Designing a minibinder against a bacterial glyoxalase

The target is a glyoxalase from Veronia pacifica.

Target sequence: MSKLFKVLSYEHVGIRVSDRSEALRFYAGLGMNIETELPEHDAAELINDYSVTLNLIFNAEPNPSRTFNVLQDSQVKLPGITHVAFVVDSMNHFVMFCHESSITITEGPMKIGPNRIACFIRDPDGNVLEFNEYIEPIVSI

Starting minibinder: SEEEEIIELAKELLKLAEEGDEEIFELVDENKEKKSGDNAEKYNALISLSVALFLAKDDEEKEEVKKEIVKRGGDYKEEIKELLNF

Here is the predicted structure of the unmutated complex.
């Protein structure tokens, strides 16, 4: 008889970054703060007030070129992890935060299906982040 | 001129945003390629702030977005104020 297992939840995504202070400042601006230091892995586990998690790995080369992203930086559609996505309570406030913080919105805001607005940014190393607000269906008819 | 095109796009986007007209997303999609040209920053700001205005829930949120649009208007600041009834 085969053994069964269950995936119980999503744990985190790992994001390699170059400048520790710059990355921590950027993700703190998104509400993500250190929960656990992992010095033996040159990493930290971040969390926000809503239990959203991610891990930063601080061993990228100093002063790298922007990270190549398979979704946005290649004309050839290559396999790979393209981005990580979050849900926000207000796309209006998120857009205003980006402008206040001089963060470029690289795509959108755009409608995805009947009830979702999405936009994309990059962290200081060029890692791609997506932000979504779920809204009541937009009814034009 | 491209300056005239930017102003005409602004008029259309801001009108649709204030009216709550979802056709704003079709217009955004039609103009997404302009985010890679010589005026990419202006188009990016105009598009994103117009959608923020569309999504604003009350007059306070609308006012904050309108202030940012005017602030970023550069040489067109006074024309943008007129479009927004500032």
């Amino acid at each position: 008889m085969s053994k069964l297992f269950k995936v119980l939840s999503y744990e985190h995504v790992g994001i390699r970054v170059s400048d520790r202070s710059e990355a921590l400042r950027f993700y703190a601006g998104l509400g993500m703060n250190i929960e656990t230091e992992l010095p033996e892995h040159d990493a930290a586990e971040l969390i926000n007030d809503y239990s959203v998690t991610l891990n930063l790995i601080f061993n990228a080369e100093p002063n790298p070129s922007r990270t190549f992203n398979v979704l946005q930086d290649s004309q050839v559609k290559l396999p790979g992890i393209t981005h990580v996505a979050f849900v926000v309570d207000s796309m209006n406030h998120f857009v205003m935060f980006c402008h206040e913080s001089s963060i470029t919105i690289t795509e959108g805001p755009m409608k995805i299906g009947p009830n979702r607005i999405a936009c994309f940014i990059r962290d200081p190393d060029g890692n791609v982040l997506e932000f979504n607000e779920y809204i009541e269906p937009i009814v034009s008819i | 001129s491209e300056e005239e095109e930017i102003i005409e796009l602004a008029k259309e986007l801001l009108k649709l945003a204030e009216e709550g007209d979802e056709e704003i997303f079709e217009l955004v999609d039609e103009n997404k390629e302009k985010k890679s040209g010589d005026n990419a920053e202006k188009y990016n700001a105009l598009i994103s702030l117009s959608v923020a205005l569309f999504l604003a829930k009350d007059d306070e949120e609308k006012e904050e977005v309108k202030k940012e649009i005017v602030k970023r208007g550069g040489d067109y600041k006074e024309e943008i104020k007129e479009l927004l009834n500032f």

All structures and binding outcomes here are computational predictions, and nothing was measured.

The binder's Leu49, in its third helix, rests against the target's His99. Would Leu49Gly tighten or loosen the predicted grip? Loosen it, by a lot. Glycine hardly reaches His99, and the binder's Leu55 and Val65 lose packing too. Removing the side chain probably leaves a gap, and glycine's flexibility may unsettle the helix. The starting design remains the incumbent, the best so far.

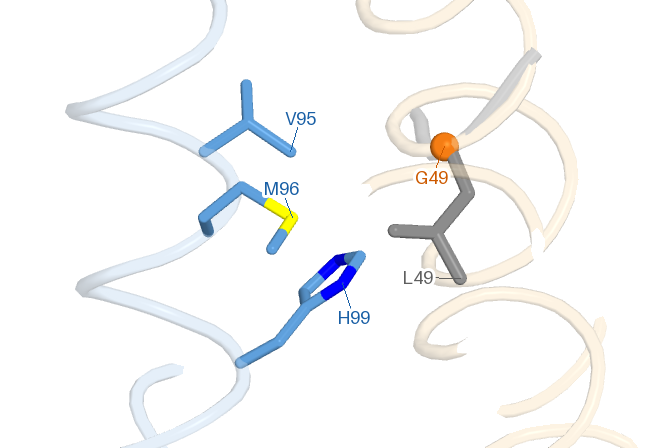
Leu49Gly near the target's Val95, Met96 and His99, with the old side chain gray, the new one orange and target residues blue. In every panel, a dashed line is a polar contact in that particular model; the description keeps to bonds found in a majority of the models.

Glu68, in the binder's fourth helix, lies against the target's Met96 and His99. How would binding shift with Glu68Phe? It is predicted to strengthen. Phenylalanine keeps those partners and extends to Glu100, while nearby hydrogen bonds rearrange. An aromatic ring probably suits the methionine and histidine better than a carboxylate does, and it removes a negative charge near Glu100. This variant becomes the incumbent.

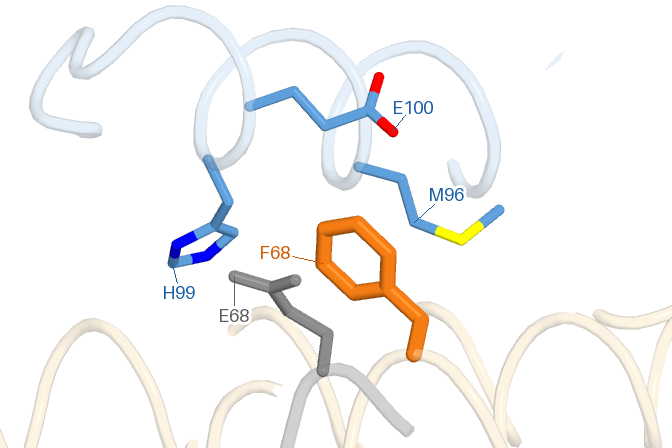
Glu68Phe with the target's Met96, His99 and Glu100.

The binder's Lys35, in the second helix, hydrogen-bonds to the backbone of Gly108 in a target loop. How does Lys35Asn fare against the incumbent? About equally, in the prediction. The shorter asparagine gives up the bond and only grazes the target's Thr106 and Glu107, so the bond seems dispensable in this design. The mutation is not kept.

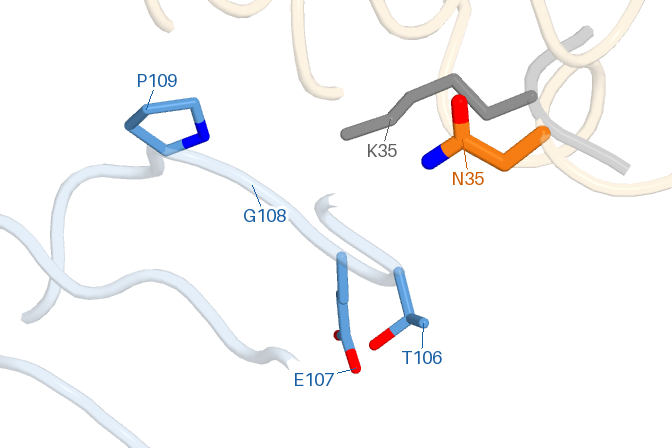
Lys35Asn beside target residues Thr106, Glu107, Gly108 and Pro109.

Arg72, in the binder's fourth helix, leans on the target's His99 and hydrogen-bonds to its backbone. Is Arg72His a downgrade? No, it is modelled as a lateral move. Histidine only brushes His99 and Glu100, while the binder's Lys57 gains a salt bridge to the target's Glu133, which may offset the loss. Arginine stays.

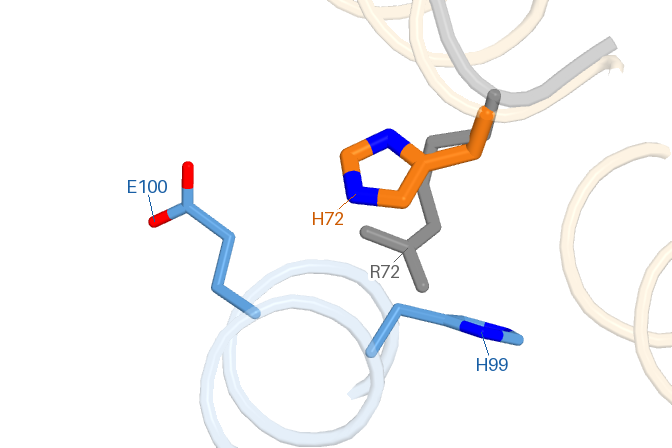
Arg72His with the target's His99 and Glu100.

Back at the binder's Leu49, which packs against the target's His99, does Leu49Gln weaken or strengthen predicted binding? It weakens it sharply. Glutamine is similar in size and comfortable in a helix, yet it scarcely meets His99. Taken with the glycine result, this suggests the position needs nonpolar bulk.

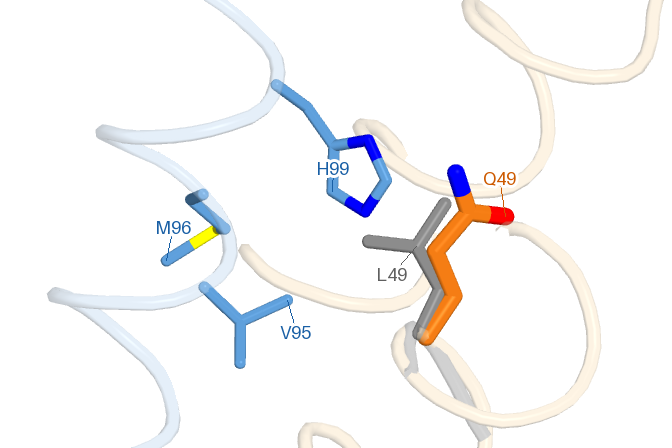
Leu49Gln near the target's Val95, Met96 and His99.

The binder's Phe68 covers the target's Met96, His99 and Glu100. Is Phe68Ala likely to strengthen binding? No, it probably weakens it. Alanine reaches only Met96, and hydrogen bonds gained elsewhere do not make up the difference. The ring's benefit apparently goes beyond removing the original charge: the surface it covers matters too.

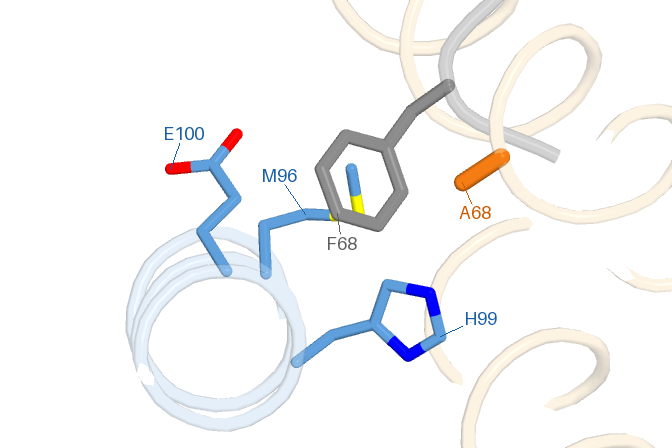
Phe68Ala with the target's Met96, His99 and Glu100.

Glu61, in the binder's fourth helix, hydrogen-bonds to the target's Asn92. Would Glu61Lys tighten or loosen the grip? Loosen it, according to the prediction. Lysine makes only glancing contact with Asn92 and His93. A likely reason is that glutamate can accept a hydrogen bond from the asparagine amide, which lysine's charged amine cannot do.

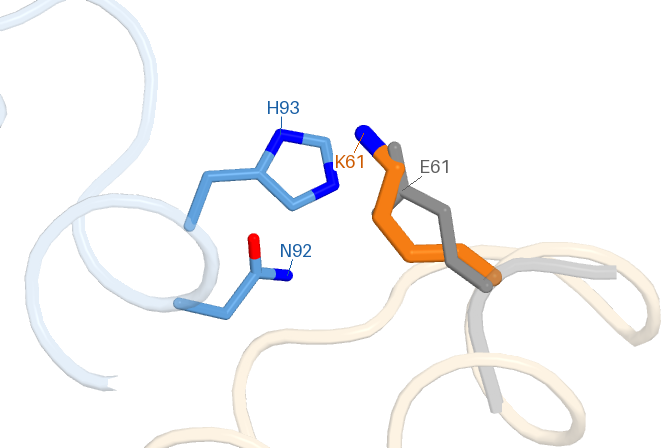
Glu61Lys beside the target's Asn92 and His93.

Ser48, in the binder's third helix, hydrogen-bonds to the target's His99 and touches Pro109. How would binding shift with Ser48Asp? It would probably strengthen. Aspartate retains both contacts and adds packing against His99 and Ile105, while the binder's Leu49 now reaches the target's Met96. A slightly larger side chain seems to fill the space better, and a carboxylate is a good partner for histidine. The incumbent now carries Ser48Asp/Glu68Phe.

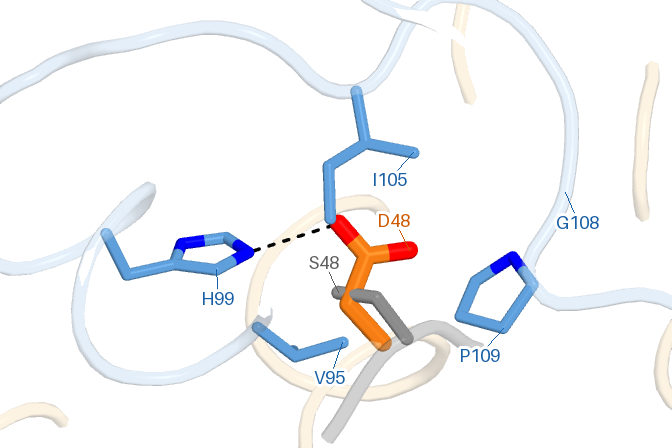
Ser48Asp among the target's Val95, His99, Ile105, Gly108 and Pro109.

Phe25, in the binder's second helix, sits on the target's strand residues Met110 and Ile117. How does Phe25Ile fare? Far worse in the model. Isoleucine holds no lasting contact with the target, other binder contacts slip, and the binder's Glu61 ends up near the like-charged target Glu133. Being hydrophobic is apparently not enough here, and the patch seems to need the ring's reach and breadth.

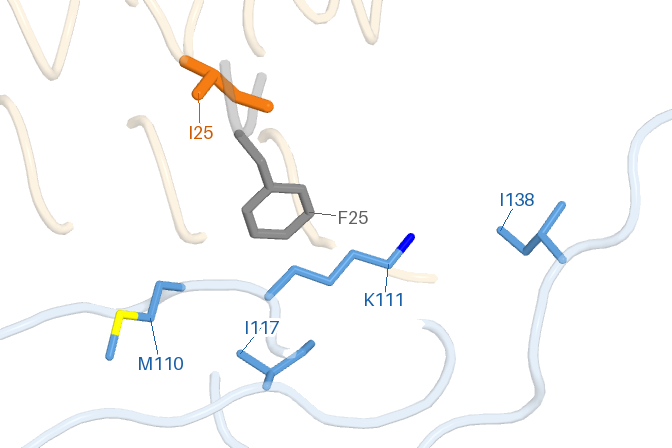
Phe25Ile near the target's Met110, Lys111, Ile117 and Ile138.

In the incumbent, the binder's Arg72 still hydrogen-bonds to the backbone of the target's His99. Is Arg72Leu a downgrade? Yes, a large predicted one. Leucine cannot form that bond and barely reaches His99. Histidine also lost the bond and was tolerated, though before Asp48 arrived, so either side-chain polarity or the changed surroundings may account for the difference.

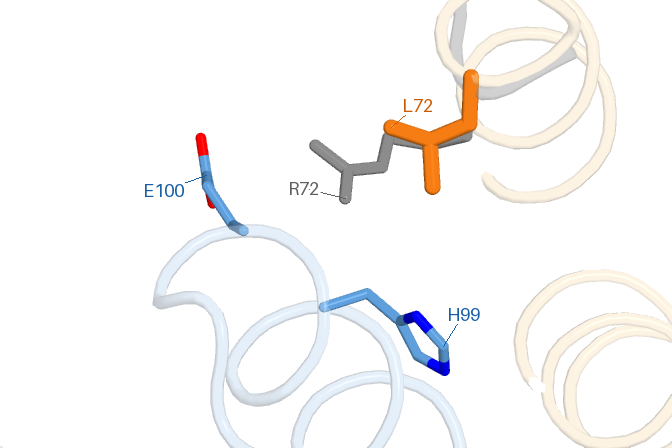
Arg72Leu with the target's His99 and Glu100.

The binder's Phe68 continues to span the target's Met96, His99 and Glu100. Does Phe68Glu weaken or strengthen binding? It is predicted to weaken it greatly. The restored glutamate finds no stable contact, and the binder's Leu49 comes away from Met96 and His99. Asp48 evidently cannot stand in for the ring, which may also help seat its neighbors.

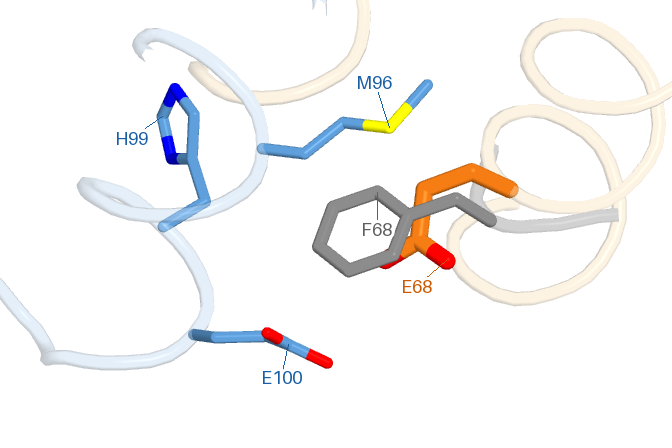
Phe68Glu near the target's Met96, His99 and Glu100.

The binder's Asp48 hydrogen-bonds to the target's His99 and fits against Ile105 and Pro109. Is Asp48Tyr likely to strengthen binding? No, the prediction is much weaker. The complex has no reliably modelled arrangement, so the new contacts cannot be read. Tyrosine may simply be too big for a site that accommodates serine and aspartate.

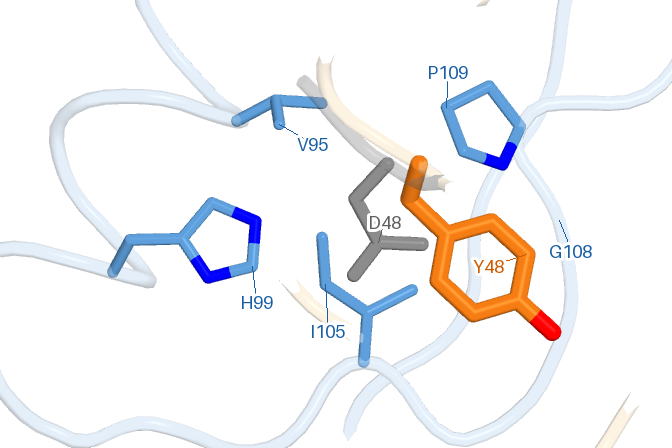
Asp48Tyr with the target's Val95, His99, Ile105, Gly108 and Pro109.

The binder's Asn44, one helical turn before Asp48, only skims the target's His99, Thr104 and Ile105. Would Asn44Trp tighten or loosen the predicted grip? Loosen it considerably. Tryptophan does pack against His99 and Thr104, so the contacts alone do not explain the drop. Its bulk may be awkward at this edge of the interface.

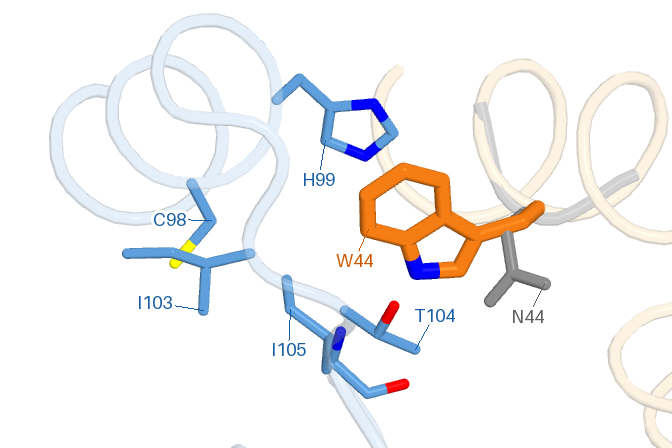
Asn44Trp beside the target's Cys98, His99, Ile103, Thr104 and Ile105.

The binder's Lys35 still donates its hydrogen bond to the backbone of the target's Gly108. How would binding shift with Lys35Glu? It would likely weaken. Glutamate loses steady touch with the target, although the binder's Lys32 takes over the bond to Gly108. A negative charge may be unwelcome near the loop's backbone carbonyls and the target's Glu107.

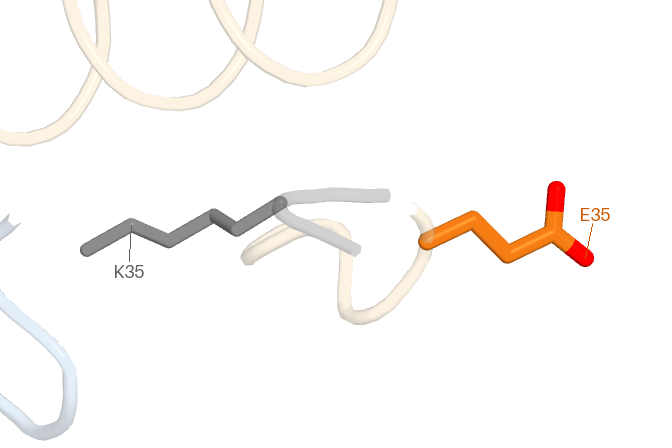
Lys35Glu, with the old binder overlaid on the new pose and no target residue close enough to draw.

The binder's Asn44 has just that light contact with the target's His99, Thr104 and Ile105. How does Asn44His fare? Much worse, by prediction. Histidine only grazes His99, and the binder's Lys35 loses its bond to the target's Gly108. Both rings tried here do badly, which suggests a preference for a small side chain, though the contacts give no clear cause.

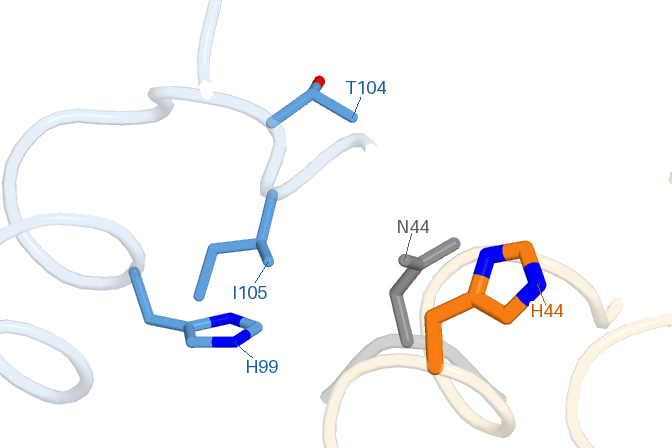
Asn44His with the target's His99, Thr104 and Ile105.

Returning to the binder's Arg72 and its bond to the backbone of the target's His99, is Arg72Ala a downgrade? Yes, a steep one in the model. Alanine hardly touches His99, and the binder's Asp48 loses both its hydrogen bond and its packing with that histidine. Arginine may help hold this cluster together once Asp48 is present, a job neither nonpolar replacement seems able to do.

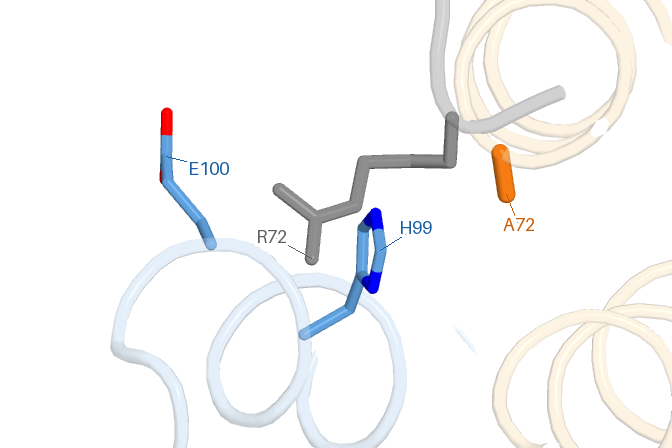
Arg72Ala near the target's His99 and Glu100.

Lys35Asn comes up again, now alongside Asp48, with the binder's lysine bonded to the backbone of the target's Gly108. Does it weaken or strengthen predicted binding? It weakens it. Asparagine makes no persistent contact, and the binder's Lys32 again picks up Gly108. The same mutation was neutral earlier, so lysine's value may depend on the rest of the interface. Since asparagine is uncharged, repulsion cannot be the whole story at this position.

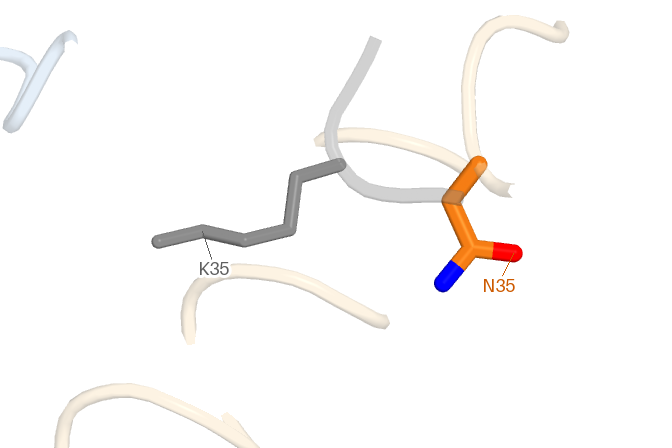
Lys35Asn, with the old binder overlaid on the new pose and no target residue near enough to show.

Leu55, in the binder's third helix, nestles against the target's Met91 and Ile117. Is Leu55Pro likely to strengthen binding? No, it probably weakens it severely. Proline only brushes the target's Met91, Asn92, Glu133 and Ile135, and the binder's Leu49 and Val65 both leave Met96. The mutation removes a hydrophobic anchor and may also distort the helix, since proline lacks a backbone NH.

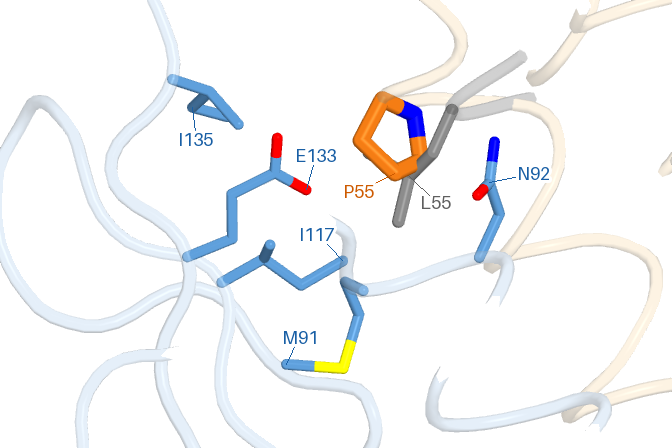
Leu55Pro among the target's Met91, Asn92, Ile117, Glu133 and Ile135.

The binder's Glu61 remains hydrogen-bonded to the target's Asn92. Would Glu61Leu tighten or loosen the grip? Loosen it a great deal, the prediction says. Leucine packs against Asn92 but cannot hydrogen-bond through its side chain. As with lysine, the loss points to a need for a hydrogen-bond acceptor, which nonpolar contact does not replace.

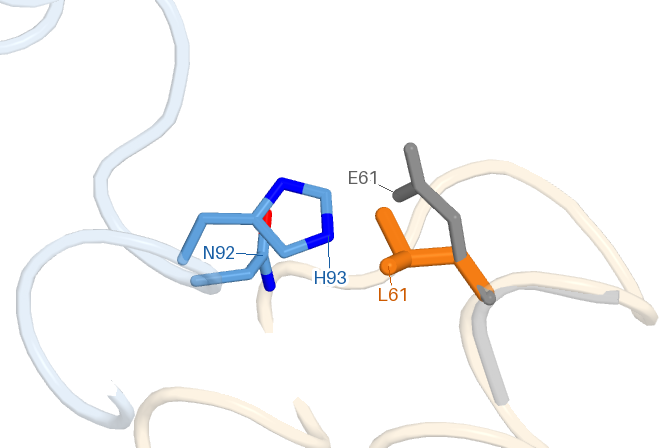
Glu61Leu beside the target's Asn92 and His93.

The best design overall is Ser48Asp/Glu68Phe, which is predicted to bind far better than the starting design and has a confidently modelled interface.

Final minibinder: SEEEEIIELAKELLKLAEEGDEEIFELVDENKEKKSGDNAEKYNALIDLSVALFLAKDDEEKEEVKKFIVKRGGDYKEEIKELLNF

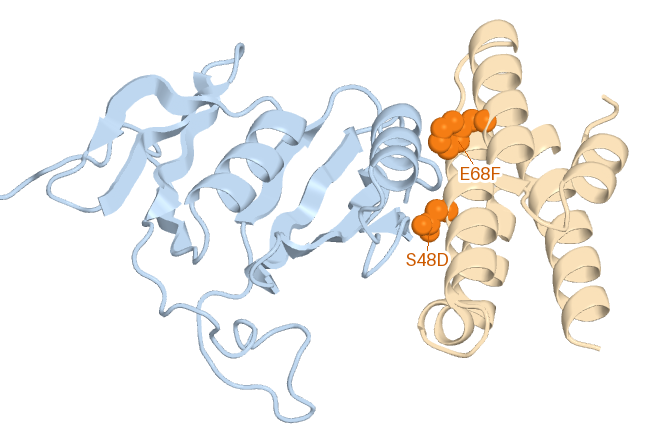
The final complex, with the target pale blue, the binder pale orange and the changed side chains, Asp48 and Phe68, as orange spheres.

The predictions favor a binder that surrounds the target's Met96 and His99 with complementary side chains. On the binder, that means an aromatic ring at 68, a nonpolar leucine at 49, a compact hydrogen-bonding aspartate at 48, and an arginine at 72 reaching the His99 backbone. They also favor keeping the hydrophobic patch around the target's Met91, Met110 and Ile117 covered by the binder's Phe25 and Leu55. Among the other polar contacts, they prefer an acceptor such as Glu61 for the target's Asn92 and, with Asp48 present, Lys35 for the Gly108 backbone.

The changes they disfavor are bulky rings at binder positions 44 and 48, smaller or polar replacements for the hydrophobic anchors, nonpolar residues at 61 and 72, charge reversals at 35 and 61, and glycine or proline at the third helix's packing sites. On this target, added contact is predicted to help only when its size and chemistry suit the spot.